# Designing a minibinder against ATP synthase subunit F

The target was subunit F of an A-type ATP synthase from the TACK group of archaea, and the binder was a helical protein of 90 residues.

Target sequence: MHIALVGDYDTVIGFKLAGVSRAYTVSNASEAENIIRKLSRDPDIAIIVVTESIASQIRDFLRQFYEKTRPVIVEVPDKRGPVPTVEFVKDLIRRTVGVEIIFG

Starting binder: QDEEAVKDTKDNLAAIAELKENMDKRVEEVKDPEKKKALKEQAFNLLLRMVQRVVEVFAANIDKYSEEDKKEIAKMMLDFLDNLEESAKQ

Predicted complex (target, then binder):
Amino acid sequence: MHIALVGDYDTVIGFKLAGVSRAYTVSNASEAENIIRKLSRDPDIAIIVVTESIASQIRDFLRQFYEKTRPVIVEVPDKRGPVPTVEFVKDLIRRTVGVEIIFG
Amino acid sequence: QDEEAVKDTKDNLAAIAELKENMDKRVEEVKDPEKKKALKEQAFNLLLRMVQRVVEVFAANIDKYSEEDKKEIAKMMLDFLDNLEESAKQ
């Protein structure tokens, strides 16, 4: 199972250097929707990362994927924005399944 | 019980773990200490956002999972986050 990324040139280059090999540069909303639609039908793609600049242009299109268990859409900001802490995500897990299921 | 949802969630977590391994290798190849630190931070934030999204999707589909699957998946998620924190200290 693979992770794909769709975004602007500078972000794609940065993420390729970081080890995301399935990174696609797009320059407009139409290109982004086309590649995401194709990736969404690929059984080997588990997660699609979309840059905020692109995601903002295709918000209505992305809504159809947001609760699907595959692919999972992940948005990354172009600018500094709130970054979750590990503890925030751990708390989300605990609230999702309940403290009792984790501790027995 | 939705076997496809369980498989998808486990596959998502496995893909994130594989990406972390690849990113760790790429980070170790960087010579410039400041570029290395920036790349480590970028990788950490990306991986954390990915886990957050997988957790959110898991929550949105919670009715599809047995109690045993919920326990197993939550443990996998928490274990990965512990590993991610440990890697960030190095």

The binder laid three helices against a largely nonpolar site. Helix 1 covered the target's Met1, Ile3, Ile47 and the stretch around Ala18. Helix 2 crossed the strands bearing Val49 and Val74, and joined helix 3 against the target helix running from Val86 to Val97. Polar contacts gathered around the target's Thr69, Arg70 and Lys90.

Every structure and binding outcome here was computed rather than measured.

## Candidate 1: L78F

When L78F was modeled, the complex was about as stable as the starting one. In helix 3, the binder's Leu78 had rested against the target's Lys90, Ile93 and Ile102. Phenylalanine kept those neighbors and also reached Arg94, so there seemed to be room for a ring but little reward for it. Leucine stayed.

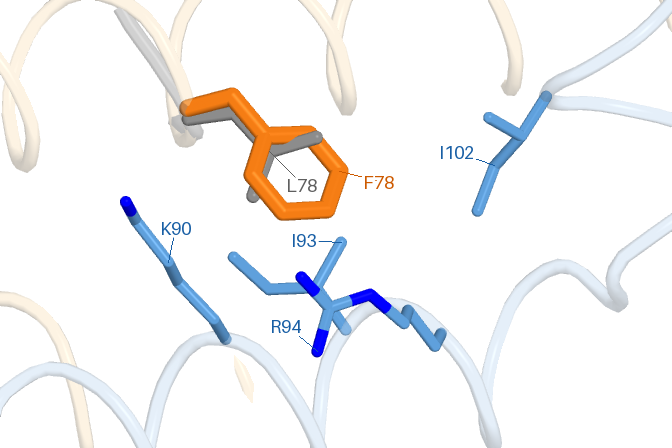
L78F beside the target's Lys90, Ile93, Arg94 and Ile102, with the old side chain in gray, the new one in orange and target residues in blue. Dashes in these pictures mark polar contacts in a single prediction; a bond that most other predictions lack is treated as absent in the text.

## Candidate 2: D8E, R26Y, N61D, E85Q

With D8E, R26Y, N61D and E85Q, the binder was predicted to grip far more loosely than the starting design. Glu8 kept a hydrogen bond to the target's Thr69 but lost the salt bridge to Arg70, while Gln85 lost the one to Lys90. Tyr26 traded the target's Gly19 for Leu17.

Asp61 gave up a hydrogen bond to the target's Glu67 backbone. Aspartate lacks asparagine's side-chain donor and may have been repelled by the glutamate, though no single mutation could be blamed. The set was discarded.

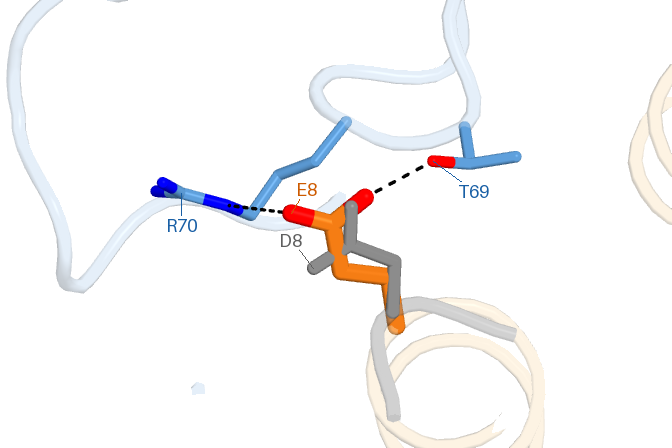
D8E with the target's Thr69 and Arg70.

## Candidate 3: D82S

The predicted effect of D82S on binding was neutral. In helix 3, a salt bridge to the target's Lys90 became a hydrogen bond from serine to the same lysine. A small polar group apparently served as well as a charge, and Asp82 was retained.

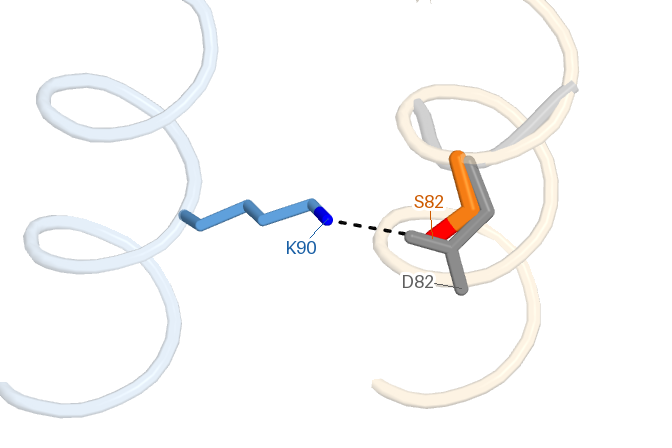
D82S next to the target's Lys90.

## Candidate 4: R53L, N61Y, D82Y, E85Q

Modeling R53L, N61Y, D82Y and E85Q together greatly destabilized the complex. From helix 2, Arg53 had hydrogen-bonded to the backbone of the target's Tyr66 and Ile73. The shorter, nonpolar leucine merely packed against Val74, while Tyr61 preserved the backbone bond to Glu67.

Both salt bridges to the target's Lys90 also vanished, with Tyr82 losing steady contact and Gln85 making a hydrogen bond instead. These losses may have added up, and none of the mutations was kept.

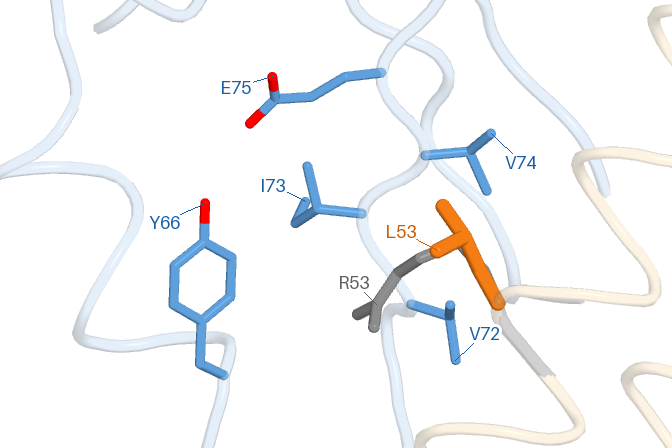
R53L among the target's Tyr66, Val72, Ile73, Val74 and Glu75.

## Candidate 5: R26I, L39M, R49D, A60P

Once R26I, L39M, R49D and A60P were made, the expected grip was much weaker. The binder's Arg49 had lain against the target's Pro77 and Pro84 and hydrogen-bonded to the Pro82 backbone. Aspartate lost all of this and only grazed Val74 and the like-charged Glu75.

Ile26 shifted toward the target's Leu17, Met39 let go of Ala18, and Pro60 left Glu67. Proline could also have strained helix 2. With several plausible causes of the drop, the set was rejected.

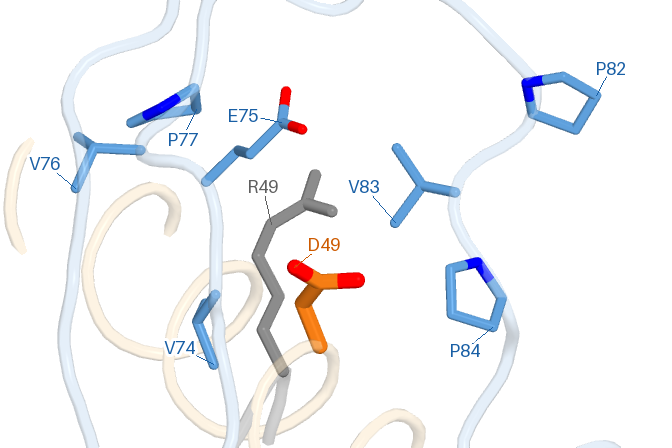
R49D near the target's Val74, Glu75, Pro77, Pro82 and Pro84.

## Candidate 6: L78M

L78M left predicted binding essentially unchanged. Methionine held on to the target's Lys90 and Ile93 but lost Ile102. Taken with L78F, this suggested that the position accepted nonpolar side chains of various shapes. Leu78 remained.

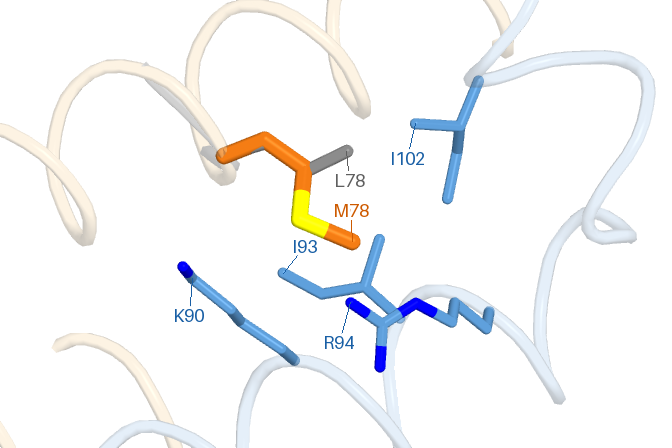
L78M with the target's Lys90, Ile93, Arg94 and Ile102.

## Candidate 7: F44M

With F44M in the model, the stability of the complex hardly moved. The binder's Phe44 in helix 2 had packed on the target's Val86, which methionine only brushed, and the binder's Leu48 and Gln52 slipped off Val89. The contacts did not explain why these losses cost so little. The mutation was not adopted.

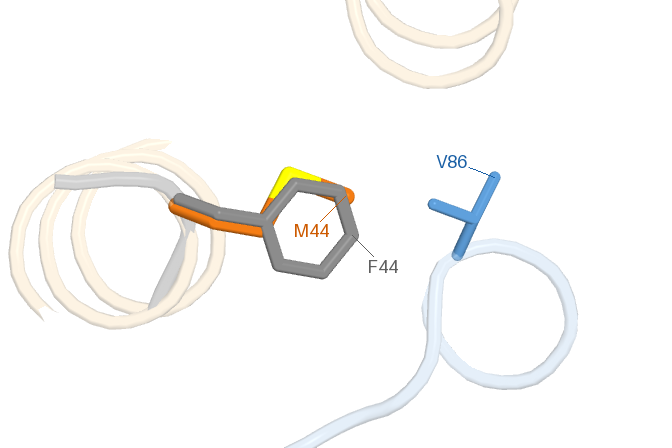
F44M beside the target's Val86.

## Candidate 8: A15S, I16R, L46I, A59G

Carrying A15S, I16R, L46I and A59G, the binder was predicted to hold on far less tightly. In helix 1, Ser15 kept the target's Ile3 but lost Met1, and Arg16 scarcely reached Ile47. In helix 2, Ile46 kept Phe15 but exchanged Val49 for Val76, while Gly59 drew away from Thr96.

Polar groups over a nonpolar patch probably hurt, and glycine may have loosened the helix, but these effects could not be separated. All were dropped.

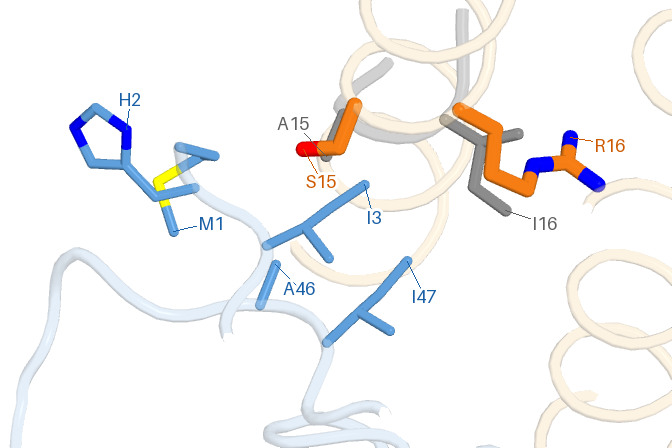
A15S and I16R facing the target's Met1, Ile3, Ala46 and Ile47.

## Candidate 9: D8S

The computed effect of D8S was a reduction in binding. Near the start of helix 1, Asp8 had hydrogen-bonded to the target's Thr69 and both packed and formed a salt bridge with Arg70. Serine merely touched Thr69, and was probably too short to engage this loop properly. Aspartate stayed.

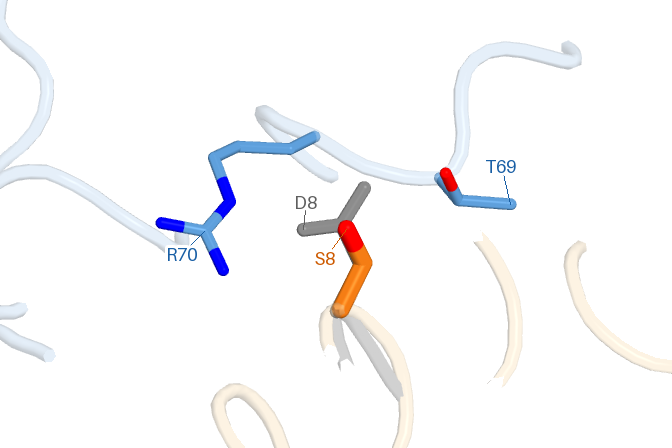
D8S at the target's Thr69 and Arg70.

## Candidate 10: E85L

When E85L was modeled, the complex was about as stable as before. Leucine in helix 3 kept the packing on the target's Val86 and gave up the salt bridge to Lys90. That bridge seemed dispensable, perhaps because the binder's Asp82 still paired with the lysine. The starting design remained the best so far.

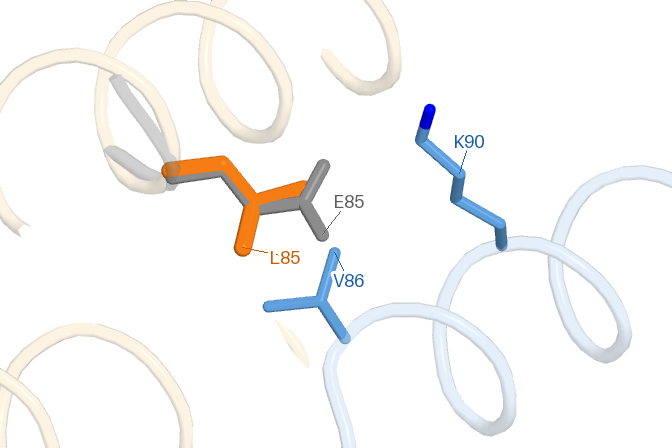
E85L with the target's Val86 and Lys90.

## Candidate 11: D8F, L19K, R26P, E56F

After D8F, L19K, R26P and E56F, the predicted grip was far looser. Phe8 packed on the target's Thr69 and Val72 but could make no side-chain hydrogen bond. Lys19 abandoned the nonpolar Ile3 and Val20, and Pro26 lost Ala18 and Gly19, although Phe56 settled against Leu92.

The whole binder shifted, and its Asn12 and Arg53 lost their backbone bonds to the target's Thr69 and Tyr66, respectively. A charge and a proline on the binding face of helix 1 may have helped unseat it. The set was discarded.

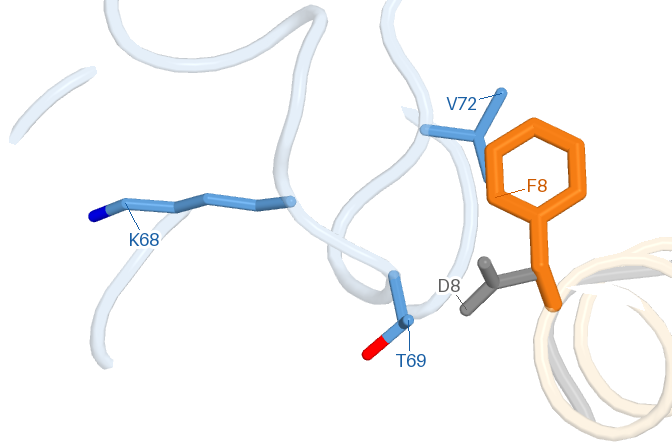
D8F near the target's Lys68, Thr69 and Val72, with the old binder laid onto the new pose.

## Candidate 12: Q52F, V54W, K70M, L81Q

Together, Q52F, V54W, K70M and L81Q sharply reduced predicted binding. Phe52 extended its packing to the target's Phe88 and Leu92, but bulky Trp54 found no steady contact. Met70 lost Ile101, and polar Gln81 traded Val89 for Val86.

The binder's Asn12 also came off Ile47, and its Arg49 off Pro84. Any benefit from the ring at 52 was apparently outweighed, possibly by disturbed packing between the binder's helices. Nothing was carried forward.

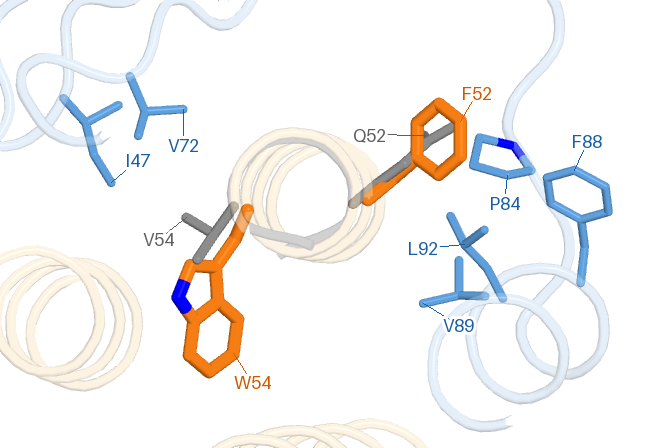
Q52F and V54W with the target's Ile47, Val72, Pro84, Phe88, Val89 and Leu92.

## Candidate 13: N22E

In the model, N22E stabilized the complex. Asn22 in helix 1 had made no steady contact, whereas the longer glutamate reached the target's Gly19. The binder's Gln42 also gained packing on Phe15, while its Asp8 lost the salt bridge to Arg70.

Glutamate favors helices more than asparagine does, so a steadier helix 1 may have contributed alongside the new packing. This became the best design so far.

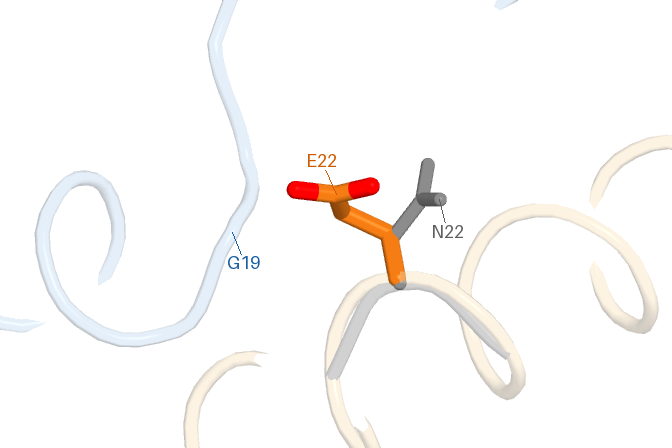
N22E beside the target's Gly19.

## Candidate 14: R53K

With R53K added, the binder was expected to grip about as tightly as the N22E design. Lysine lost the backbone bonds to the target's Tyr66 and Ile73 but packed on Val72 and Val74, and the binder's Asp8 regained its bridge to Arg70. Those backbone bonds therefore looked replaceable, at least with a long, positive side chain in place. Arg53 was retained.

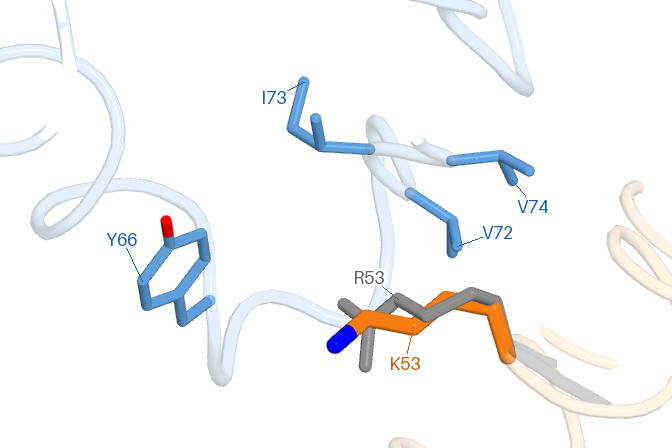
R53K among the target's Tyr66, Val72, Ile73 and Val74.

## Candidate 15: L46A, V55Y, E56Y, F58M

The combination of L46A, V55Y, E56Y and F58M lowered computed binding relative to the best design so far. Tyr55 added hydrogen bonds to the target's Thr96 and the Leu92 backbone, and Tyr56 packed on Leu92. However, Ala46 no longer reached Val49, and Met58 lost Val97 and only skimmed Thr96.

The binder's Ala59 and Asn61 also lost packing. The new bonds may not have repaid the poorer fit along helix 2, and the set was rejected.

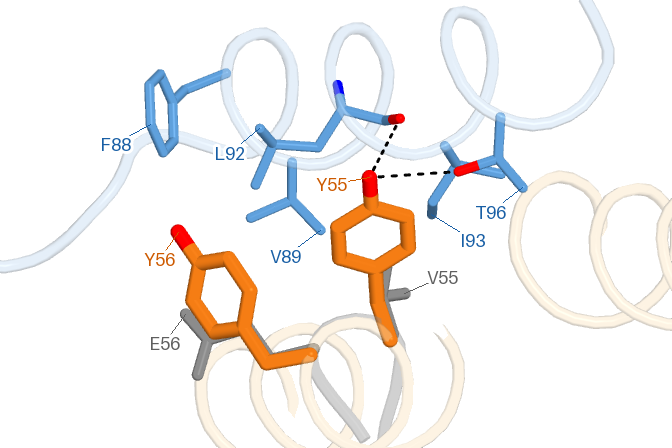
V55Y and E56Y against the target's Phe88, Val89, Leu92, Ile93 and Thr96.

## Candidate 16: D8N

Modeling D8N left the complex about as stable as the best design so far. Asparagine, close to aspartate in size, preserved the hydrogen bond to the target's Thr69 and the packing on Thr69 and Arg70. Set against D8S, this suggested that reach and hydrogen bonding mattered more than charge. The mutation was not adopted here.

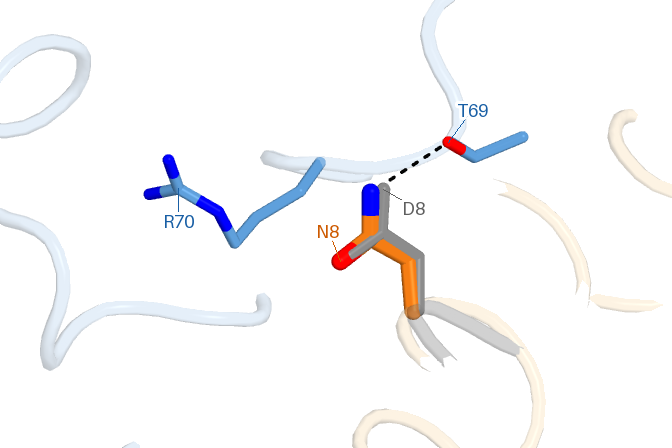
D8N with the target's Thr69 and Arg70.

## Candidate 17: D8N, K25A, K35L, F58L

Once D8N, K25A, K35L and F58L were made, the binder was predicted to grip more tightly than the N22E design. Asn8 again preserved its contacts, and Leu58 kept the target's Thr96 while losing Val97. Positions 25 and 35 had no steady target contact before or after.

The binder's Met23 gained the target's Gly19 and Val20, and its Leu39 gained Leu17, while Glu22 came off Gly19. Since D8N alone had been neutral, the gain probably involved the other mutations, perhaps by reseating the helices, though the contacts could not say which. All were carried forward.

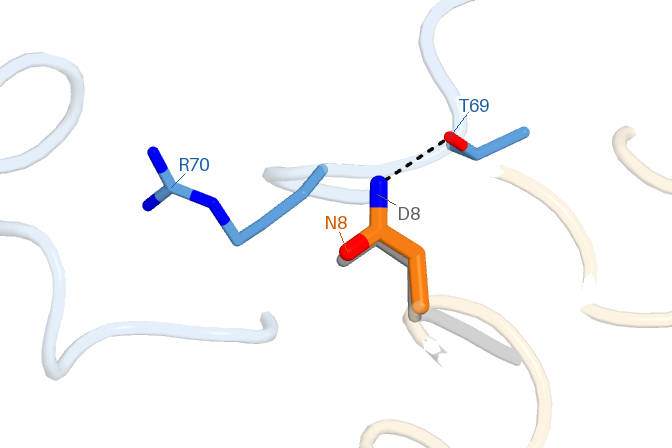
D8N beside the target's Thr69 and Arg70.

## Candidate 18: N45L

Judged against the new best design, the predicted effect of N45L was neutral. Asn45 in helix 2 had packed on the target's Val83, which leucine only grazed. A greasier side chain did not produce a closer fit, and asparagine stayed.

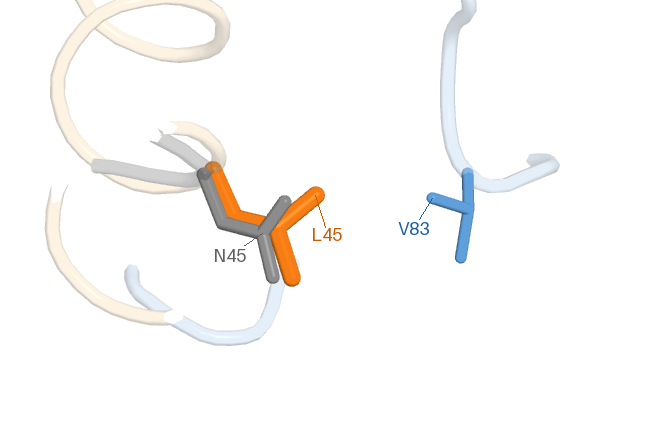
N45L near the target's Val83.

## What this target wants from a binder

Candidate 17 was the best overall. It carried D8N, N22E, K25A, K35L and F58L, had a confidently modeled interface, and was predicted to bind better than the start.

Final binder: QDEEAVKNTKDNLAAIAELKEEMDARVEEVKDPELKKALKEQAFNLLLRMVQRVVEVLAANIDKYSEEDKKEIAKMMLDFLDNLEESAKQ

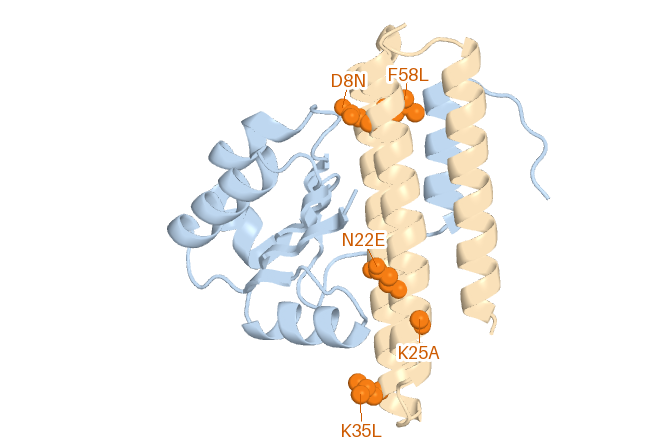
The final complex, with the target in pale blue, the binder in pale orange and side chains that differ from the start as orange spheres.

The predictions favored a broad nonpolar face. The binder's Ala15, Ile16, Leu19, Leu46 and Met50 covered the target's strands, while Met23 and Leu39 covered the region around Ala18. Its Leu48, Val55, Leu58, Met77, Leu78 and Leu81 lined the target's Val86 to Val97 helix. Many of these were never varied alone, so their importance was inferred mainly from the modeled contacts.

Among polar positions, the clearest preference was for aspartate or asparagine at 8, hydrogen-bonding to the target's Thr69. Glutamate beat asparagine at 22, and either arginine or lysine served at 53. The binder's Asn12, Arg49 and Asn61 supplied further bonds to the target's backbone. Positions 44, 45, 78, 82 and 85 tolerated the single mutations tried, and either salt bridge to the target's Lys90 could be spared on its own.

The predictions disfavored serine at 8. They also went against combinations that put polar groups on the nonpolar face, placed proline or glycine in the helices, or reversed the charge at 49, although those changes were never isolated.